Side-chain changes in a minibinder against a TIM barrel protein

The starting design is a 69-residue minibinder that lays two helices and a C-terminal loop against a xylose isomerase-like TIM barrel domain-containing protein from Gammaproteobacteria. All structures and binding effects described here come from computation, not from experiment.

Target sequence: MKNLNIGVRAHDFAPGTPEQVADDLSQYPISCVQLAPLKSFPYLEEGPTRLTKAYAHRTRDAFAAKGLQIGVLGCYINPVHPDPASREASLSWFEKHLELAASFGCNIVGTETGSRNADCTFHPDNLTGSAFDDLVESVSRLAATAEKYQVNVGIEGVAYHHIINSPERMAEMLKQVNSPYMKVIYDPVNLYPQIMMAKQEDELDKSFDLFGDAIVAFHSKDFVLNNHNKEGDLPSGTGSMNHHYLLRWIQNNTPDVPVILENTNCNNVSSVLNFMQSQLTI

Starting binder sequence: SAEEELDQAIKDYEDRMKEFEEQFDELERNGASQEAYDELEDEYFQFIKDFQEWLAEHMKEHPELYPNL

The predicted pose of the binder on its target:
Amino acid sequence: MKNLNIGVRAHDFAPGTPEQVADDLSQYPISCVQLAPLKSFPYLEEGPTRLTKAYAHRTRDAFAAKGLQIGVLGCYINPVHPDPASREASLSWFEKHLELAASFGCNIVGTETGSRNADCTFHPDNLTGSAFDDLVESVSRLAATAEKYQVNVGIEGVAYHHIINSPERMAEMLKQVNSPYMKVIYDPVNLYPQIMMAKQEDELDKSFDLFGDAIVAFHSKDFVLNNHNKEGDLPSGTGSMNHHYLLRWIQNNTPDVPVILENTNCNNVSSVLNFMQSQLTI
Amino acid sequence: SAEEELDQAIKDYEDRMKEFEEQFDELERNGASQEAYDELEDEYFQFIKDFQEWLAEHMKEHPELYPNL
Repeated sequence: MKNLNIGVRAHDFAPGTPEQVADDLSQYPISCVQLAPLKSFPYLEEGPTRLTKAYAHRTRDAFAAKGLQIGVLGCYINPVHPDPASREASLSWFEKHLELAASFGCNIVGTETGSRNADCTFHPDNLTGSAFDDLVESVSRLAATAEKYQVNVGIEGVAYHHIINSPERMAEMLKQVNSPYMKVIYDPVNLYPQIMMAKQEDELDKSFDLFGDAIVAFHSKDFVLNNHNKEGDLPSGTGSMNHHYLLRWIQNNTPDVPVILENTNCNNVSSVLNFMQSQLTI
Repeated sequence: SAEEELDQAIKDYEDRMKEFEEQFDELERNGASQEAYDELEDEYFQFIKDFQEWLAEHMKEHPELYPNL
């Protein structure tokens, strides 16, 4: 993809050793990867203590040898988990990723904002001020650790279901945390309720005005309206998302920032990449 | 006009969503029963569904306002 840093999620492709995963992904014209190590590397399934600085260096070197940058470390946790011990374990696990990020050659560790339900399904308490305050407390701790290791925390919002369910709540969280290491992973399909997608360009512009300077990665996917409901989690090019408008903004403002294709695997990656290229040449 | 209808619907949606947040805050502050939470949650998702249905009909009637949908 000319003039953009297009990548994929590694765990949407075959798992293996770092060298096998890198070799498999090198067959596609991509420049970066979002990596969740436990999802891509079976060796780590036997215990998280196997995720070491040496393993991170090995992974970085294997990917670099194939011309791939690890653009985002995915460590999707529930930062407001209702059980305090589980919440502490999740935050500590995220902090381990912050510590190891430089060894992976990566300066972004990403998460969503979770739910008062352990499994991140909707809970009505997610809409309360106290849940928002607890999120700010959790991510402020992560921001402090991020500062120590000089690595960004990337927050992704999700309409309806999670604590950060709107561009305005994202901006308020950034303001209250007040850290240069608290950043945004922008997925407009996830962040906007269906009605806001009726005026996609205006809603994208609102997000760019509110937190565009904080965006460190993009997720690209698609949606359709089916029986009056938004069906998201579709490959880019199979729905109604205005990718051209989004990609033009990226080209003009943040051309080096990772754009990670979601819902993209070995069966569709060529067609998705062709679609993305077509949106750049309009 | 159809565009004015859409602009008003978006505003009404935003206003009601903000009101829902305030209502959930009040239930928490008052230590409300699970039944009260369940009722408000049902209202919340029913409201979202009603707006989605309105939007689908408005799109059918005014496709010129929805060039990417």

On the binder's first helix, Leu6, Ile10 and Tyr13 cover the target's surface around Ile195, Met196 and Lys199, while Asp7 and Glu14 form salt bridges with target Lys199 and Lys206. Farther along, binder Phe24, Asp25 and Glu28 meet the target's stretch from Pro124 to Ser130. The second helix runs back across target Phe122, Tyr160, Gln194 and His228, and the binder's tail reaches target Phe223 and Ser240. Each mutant is compared with the baseline, meaning the best design up to that point.

E28K, on the first helix, is predicted to strengthen binding. Binder Glu28 lies against target Thr128 and hydrogen-bonds to Ser130. Lysine gives up that bond but stays on Thr128 and forms a salt bridge with target Asp125, so the gain probably comes from placing a positive charge near this acid. Elsewhere, binder Glu21 pairs with target Arg169, and binder Asn68 gains a hydrogen bond to target Glu201. This mutant becomes the baseline.

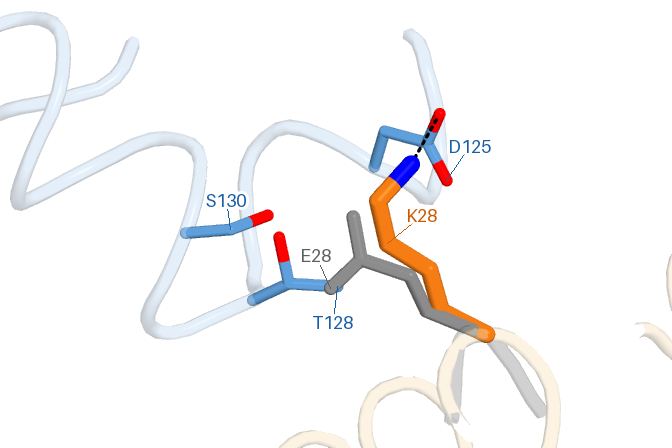
E28K is shown with the old side chain in gray, the new one in orange, and target Asp125, Thr128 and Ser130 in blue. Only one of the repeated predictions is pictured each time, with dashes for its possible hydrogen bonds; the text counts only contacts that most of the models share.

L69H, at the binder's C terminus, ranks about the same. Leucine rests against target Ala198, Phe223, Leu225 and Ser240, whereas the more polar histidine only grazes Ser240. Binder Gln52 and Asn68 also lose hydrogen bonds. The contacts do not explain why these losses cost so little, and the baseline keeps Leu69.

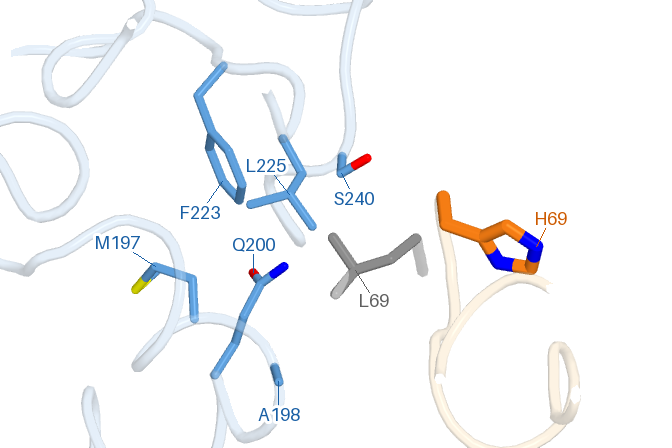
L69H is shown among target Met197, Ala198, Gln200, Phe223, Leu225 and Ser240.

With D25S, on the first helix, predicted binding is essentially unchanged. Serine loses the aspartate's contact with target Thr128 but preserves the hydrogen bond to the backbone of Gly129. A small polar group therefore seems sufficient here, with or without a charge. Asp25 stays.

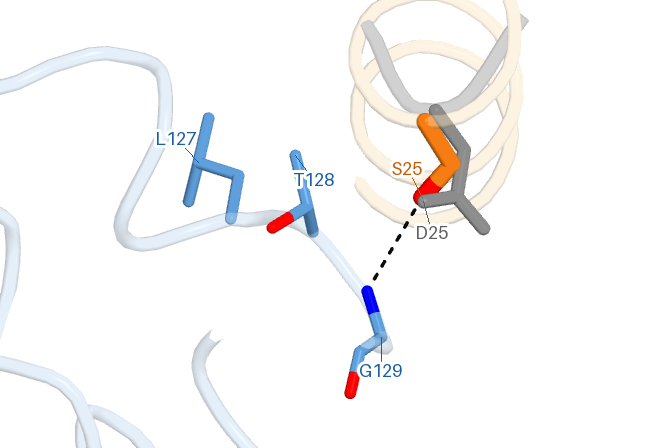
D25S is shown beside target Leu127, Thr128 and Gly129.

K28S gives a poorer predicted binder. Serine still touches target Thr128, but it is short and neutral, and the salt bridge to Asp125 disappears. Binder Leu69 also slips off target Phe223. The result supports the idea that position 28 benefits from a positive charge, beyond simply being rid of a negative one. Lys28 is retained.

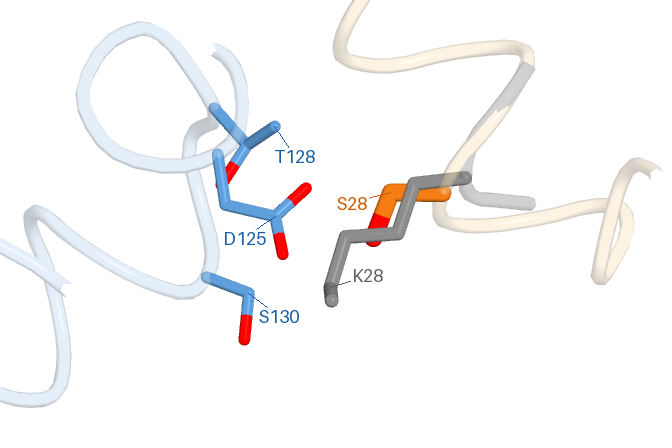
K28S is shown with target Asp125, Thr128 and Ser130.

Y13F, on the first helix, makes no appreciable difference to the ranking. Tyrosine sits against target Pro193, Ile195 and Met196, while phenylalanine, lacking the hydroxyl, only brushes Tyr160 and Ile195. New contacts from binder Met17 to target Tyr160 and from binder Phe45 to target His161 may offset the loss. The baseline keeps Tyr13.

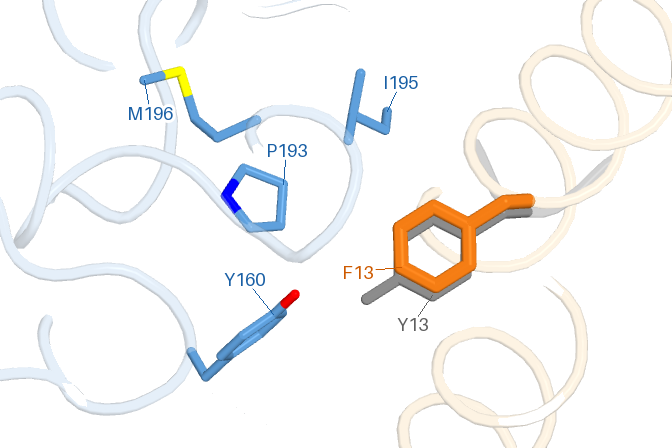
Y13F is shown near target Tyr160, Pro193, Ile195 and Met196.

Together, L6K and F24V are predicted to impair binding severely. In the baseline, binder Leu6 lies along target Lys199, and binder Phe24 covers target Pro124 and Leu127. The mutant cannot be placed reliably on the target. Lysine might repel Lys199, and valine might be too short to replace the ring, but this pair does not separate those effects. Neither mutation is kept.

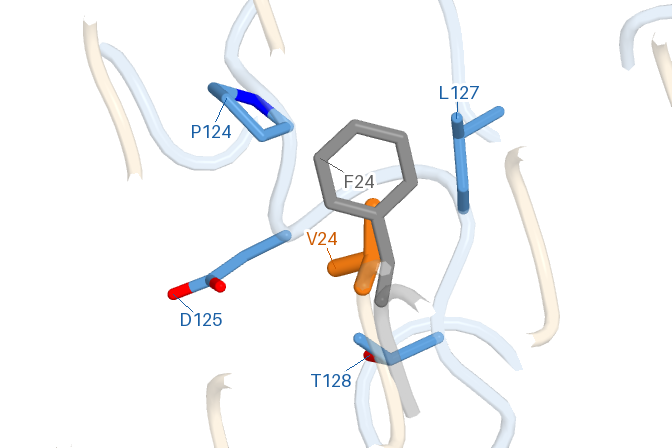
F24V is shown with target Pro124, Asp125, Leu127 and Thr128.

The double mutant Y37W and I48M, on the second helix, ranks better. Binder Tyr37 touches target Pro124, and the larger tryptophan ring extends that contact to Asp125. At binder position 48, methionine meets target Tyr160 just as isoleucine does. Binder Lys28 also settles against target Ser130, though it comes near the like-charged Arg116. Broader aromatic coverage is a plausible reason for the gain, but this comparison cannot credit either mutation alone. Both enter the baseline.

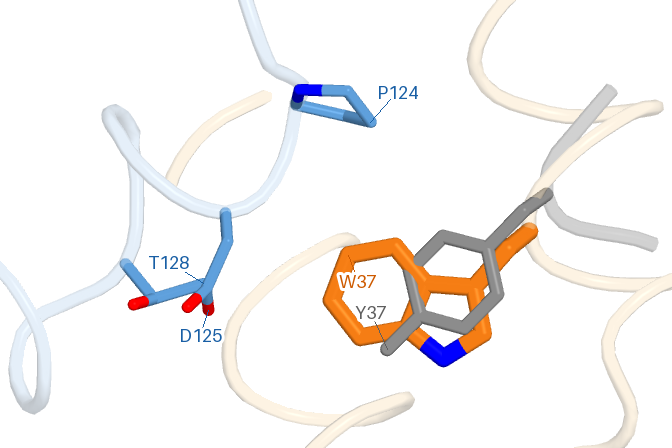
Y37W is shown beside target Pro124, Asp125 and Thr128.

Y44D, on the second helix, is predicted to weaken binding greatly. Binder Tyr44 lies against target Phe122 and Leu127, and with aspartate no dependable complex emerges. A short, charged side chain would probably leave this hydrophobic patch uncovered and be costly to remove from water. Tyr44 remains.

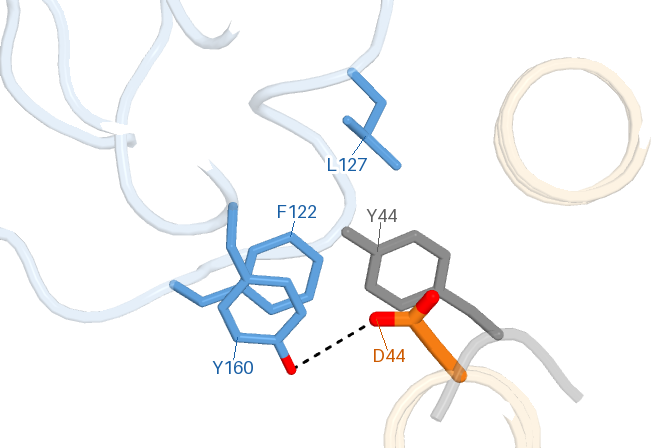
Y44D is shown with target Phe122, Leu127 and Tyr160.

D25F ranks far worse. Binder Asp25 touches target Thr128 and hydrogen-bonds to the Gly129 backbone, whereas the mutant's position on the target is uncertain. Phenylalanine cannot make that side-chain bond and may crowd the site. Since serine is tolerated, bulk or lost hydrogen bonding is a likelier cause than lost charge. The mutation is dropped.

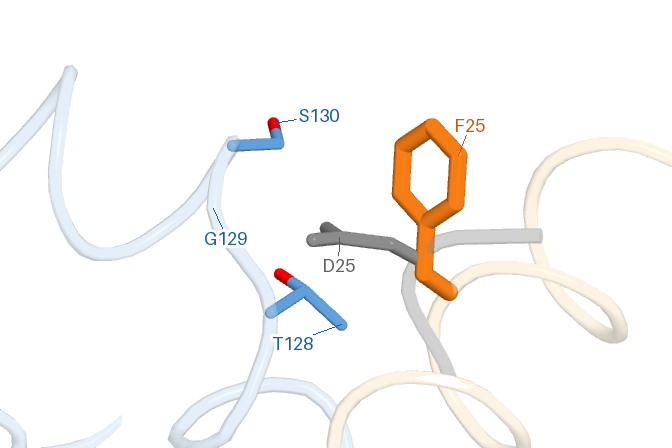
D25F is shown near target Thr128, Gly129 and Ser130.

F24I yields a much poorer predicted binder. The ring of binder Phe24 spans target Pro124 and Leu127, and the isoleucine mutant has no trustworthy bound arrangement. Hydrophobicity alone appears insufficient: isoleucine, like valine, branches close to the backbone and lacks the reach and flat face of the ring. F24V could thus explain the earlier double mutant's decline, although the effect of L6K remains unknown. Phe24 stays.

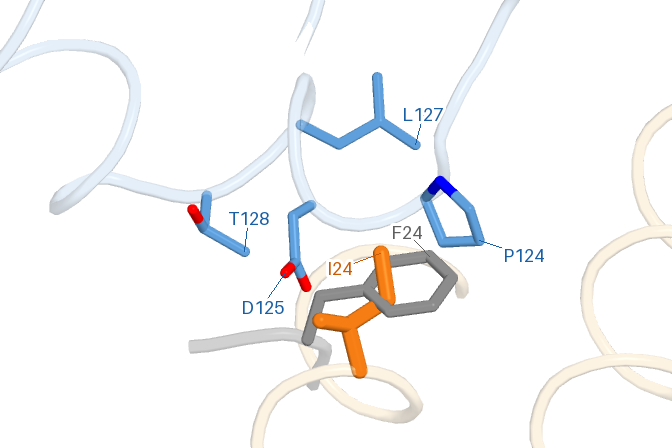
F24I is shown with target Pro124, Asp125, Leu127 and Thr128.

Q52N, on the second helix, is predicted to improve binding. Binder Gln52 touches and hydrogen-bonds to target Gln194. Asparagine preserves these interactions, and it also contacts target His228 and hydrogen-bonds to its backbone. Shortening the side chain by a methylene seems to put the amide at a better distance from that loop. Asn52 joins the baseline.

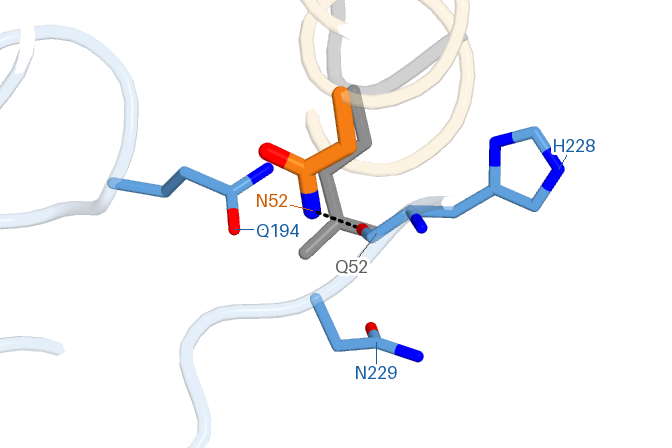
Q52N is shown among target Gln194, His228 and Asn229.

Combining A9F and F24M on the first helix sharply weakens predicted binding. Binder Ala9 only skims target Ile195, and phenylalanine there finds no consistent partner. Binder Met24 still reaches target Pro124 and Leu127, but binder Glu21 loses its salt bridge to target Arg169, and binder Glu53 leaves target His228. A flexible methionine may support the interface less well than a rigid ring, though Phe9 could share the blame. Neither is carried forward.

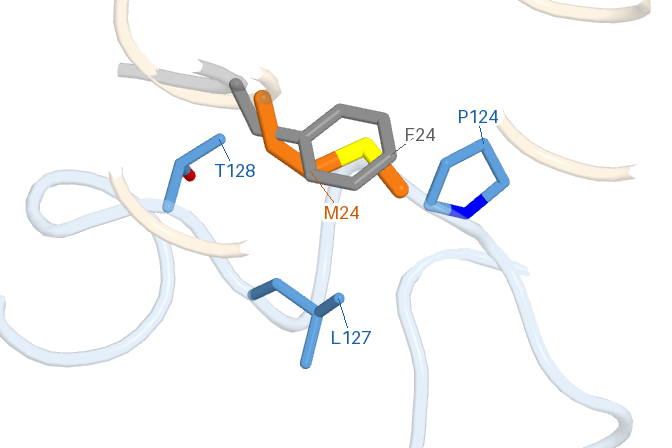
F24M is shown beside target Pro124, Leu127 and Thr128.

The reversion M48I ranks about level with the baseline. Either side chain contacts target Tyr160, and the loss of the hydrogen bond between binder Asn52 and target Gln194 has little apparent cost. This suggests that Trp37 supplies most of the gain from the earlier pairing of Y37W and I48M. Met48 remains in place.

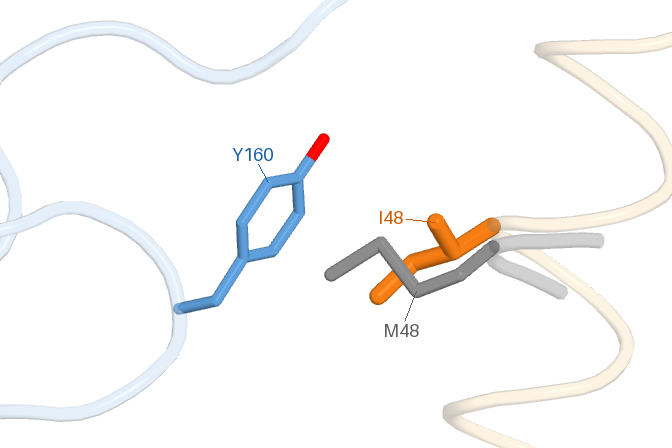
M48I is shown with target Tyr160.

F45L and F51T, both on the second helix, together make a better predicted binder. Binder Phe45 touches target Phe122, while leucine there has no lasting contact with the target. At binder position 51, threonine meets target Ile195 as phenylalanine does. Binder Glu41 also loses contact with target Phe122, and binder Asn52 loses its hydrogen bond to target Gln194. These contacts do not account for the improvement. Both mutations are carried forward.

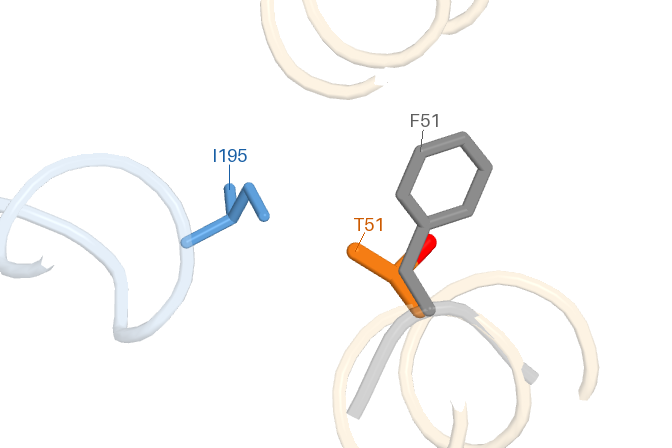
F51T is shown beside target Ile195.

D25S with T51F ranks worse. Binder Ser25 again holds the backbone of target Gly129 while losing Thr128. The restored binder Phe51 contacts target Ile195, and binder Asn52 regains its hydrogen bond to target Gln194. Because D25S alone is neutral in an earlier baseline, the larger residue at position 51 is the likelier cause, although it is not tested alone. The baseline is unchanged.

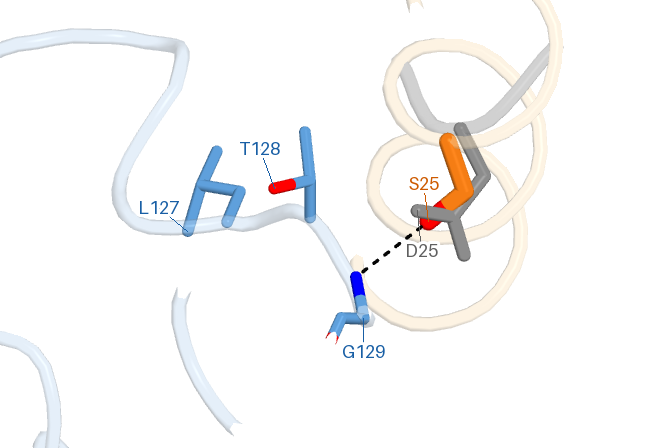
D25S is shown with target Leu127, Thr128 and Gly129.

The best design overall carries E28K, Y37W, F45L, I48M, F51T and Q52N. It ranks far better than the start, and its interface is predicted with confidence.

Final binder sequence: SAEEELDQAIKDYEDRMKEFEEQFDELKRNGASQEAWDELEDEYLQFMKDTNEWLAEHMKEHPELYPNL

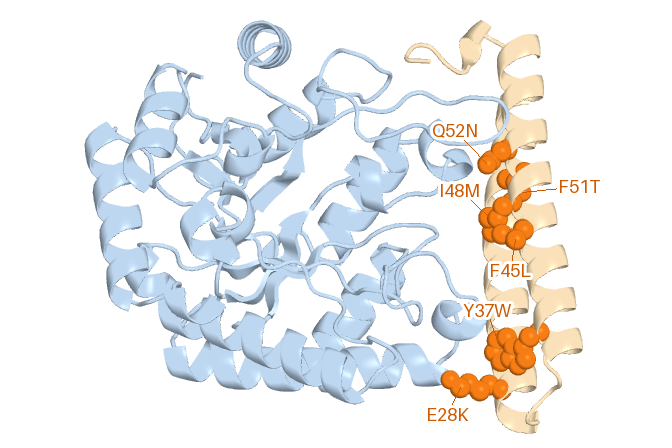
The final complex is shown with the target in pale blue, the binder in pale orange, and side chains that differ from the start as orange spheres.

For this target, the predictions favor aromatic coverage of Phe122, Pro124 and Leu127, supplied by binder Phe24 and Tyr44 and probably helped by Trp37. Around that patch, they favor a positive side chain at binder position 28 to pair with target Asp125, and a small hydrogen-bonding residue at position 25 for the backbone of target Gly129. At binder position 52, the short amide of asparagine suits the space between target Gln194 and His228. Binder Leu45 and Thr51 are favored as a pair, while positions 13, 48 and 69 tolerate the alternatives tried. The changes the predictions most clearly discourage in the binder are an aliphatic replacement for Phe24, a short acid in place of Tyr44, and a bulky hydrophobic ring at position 25.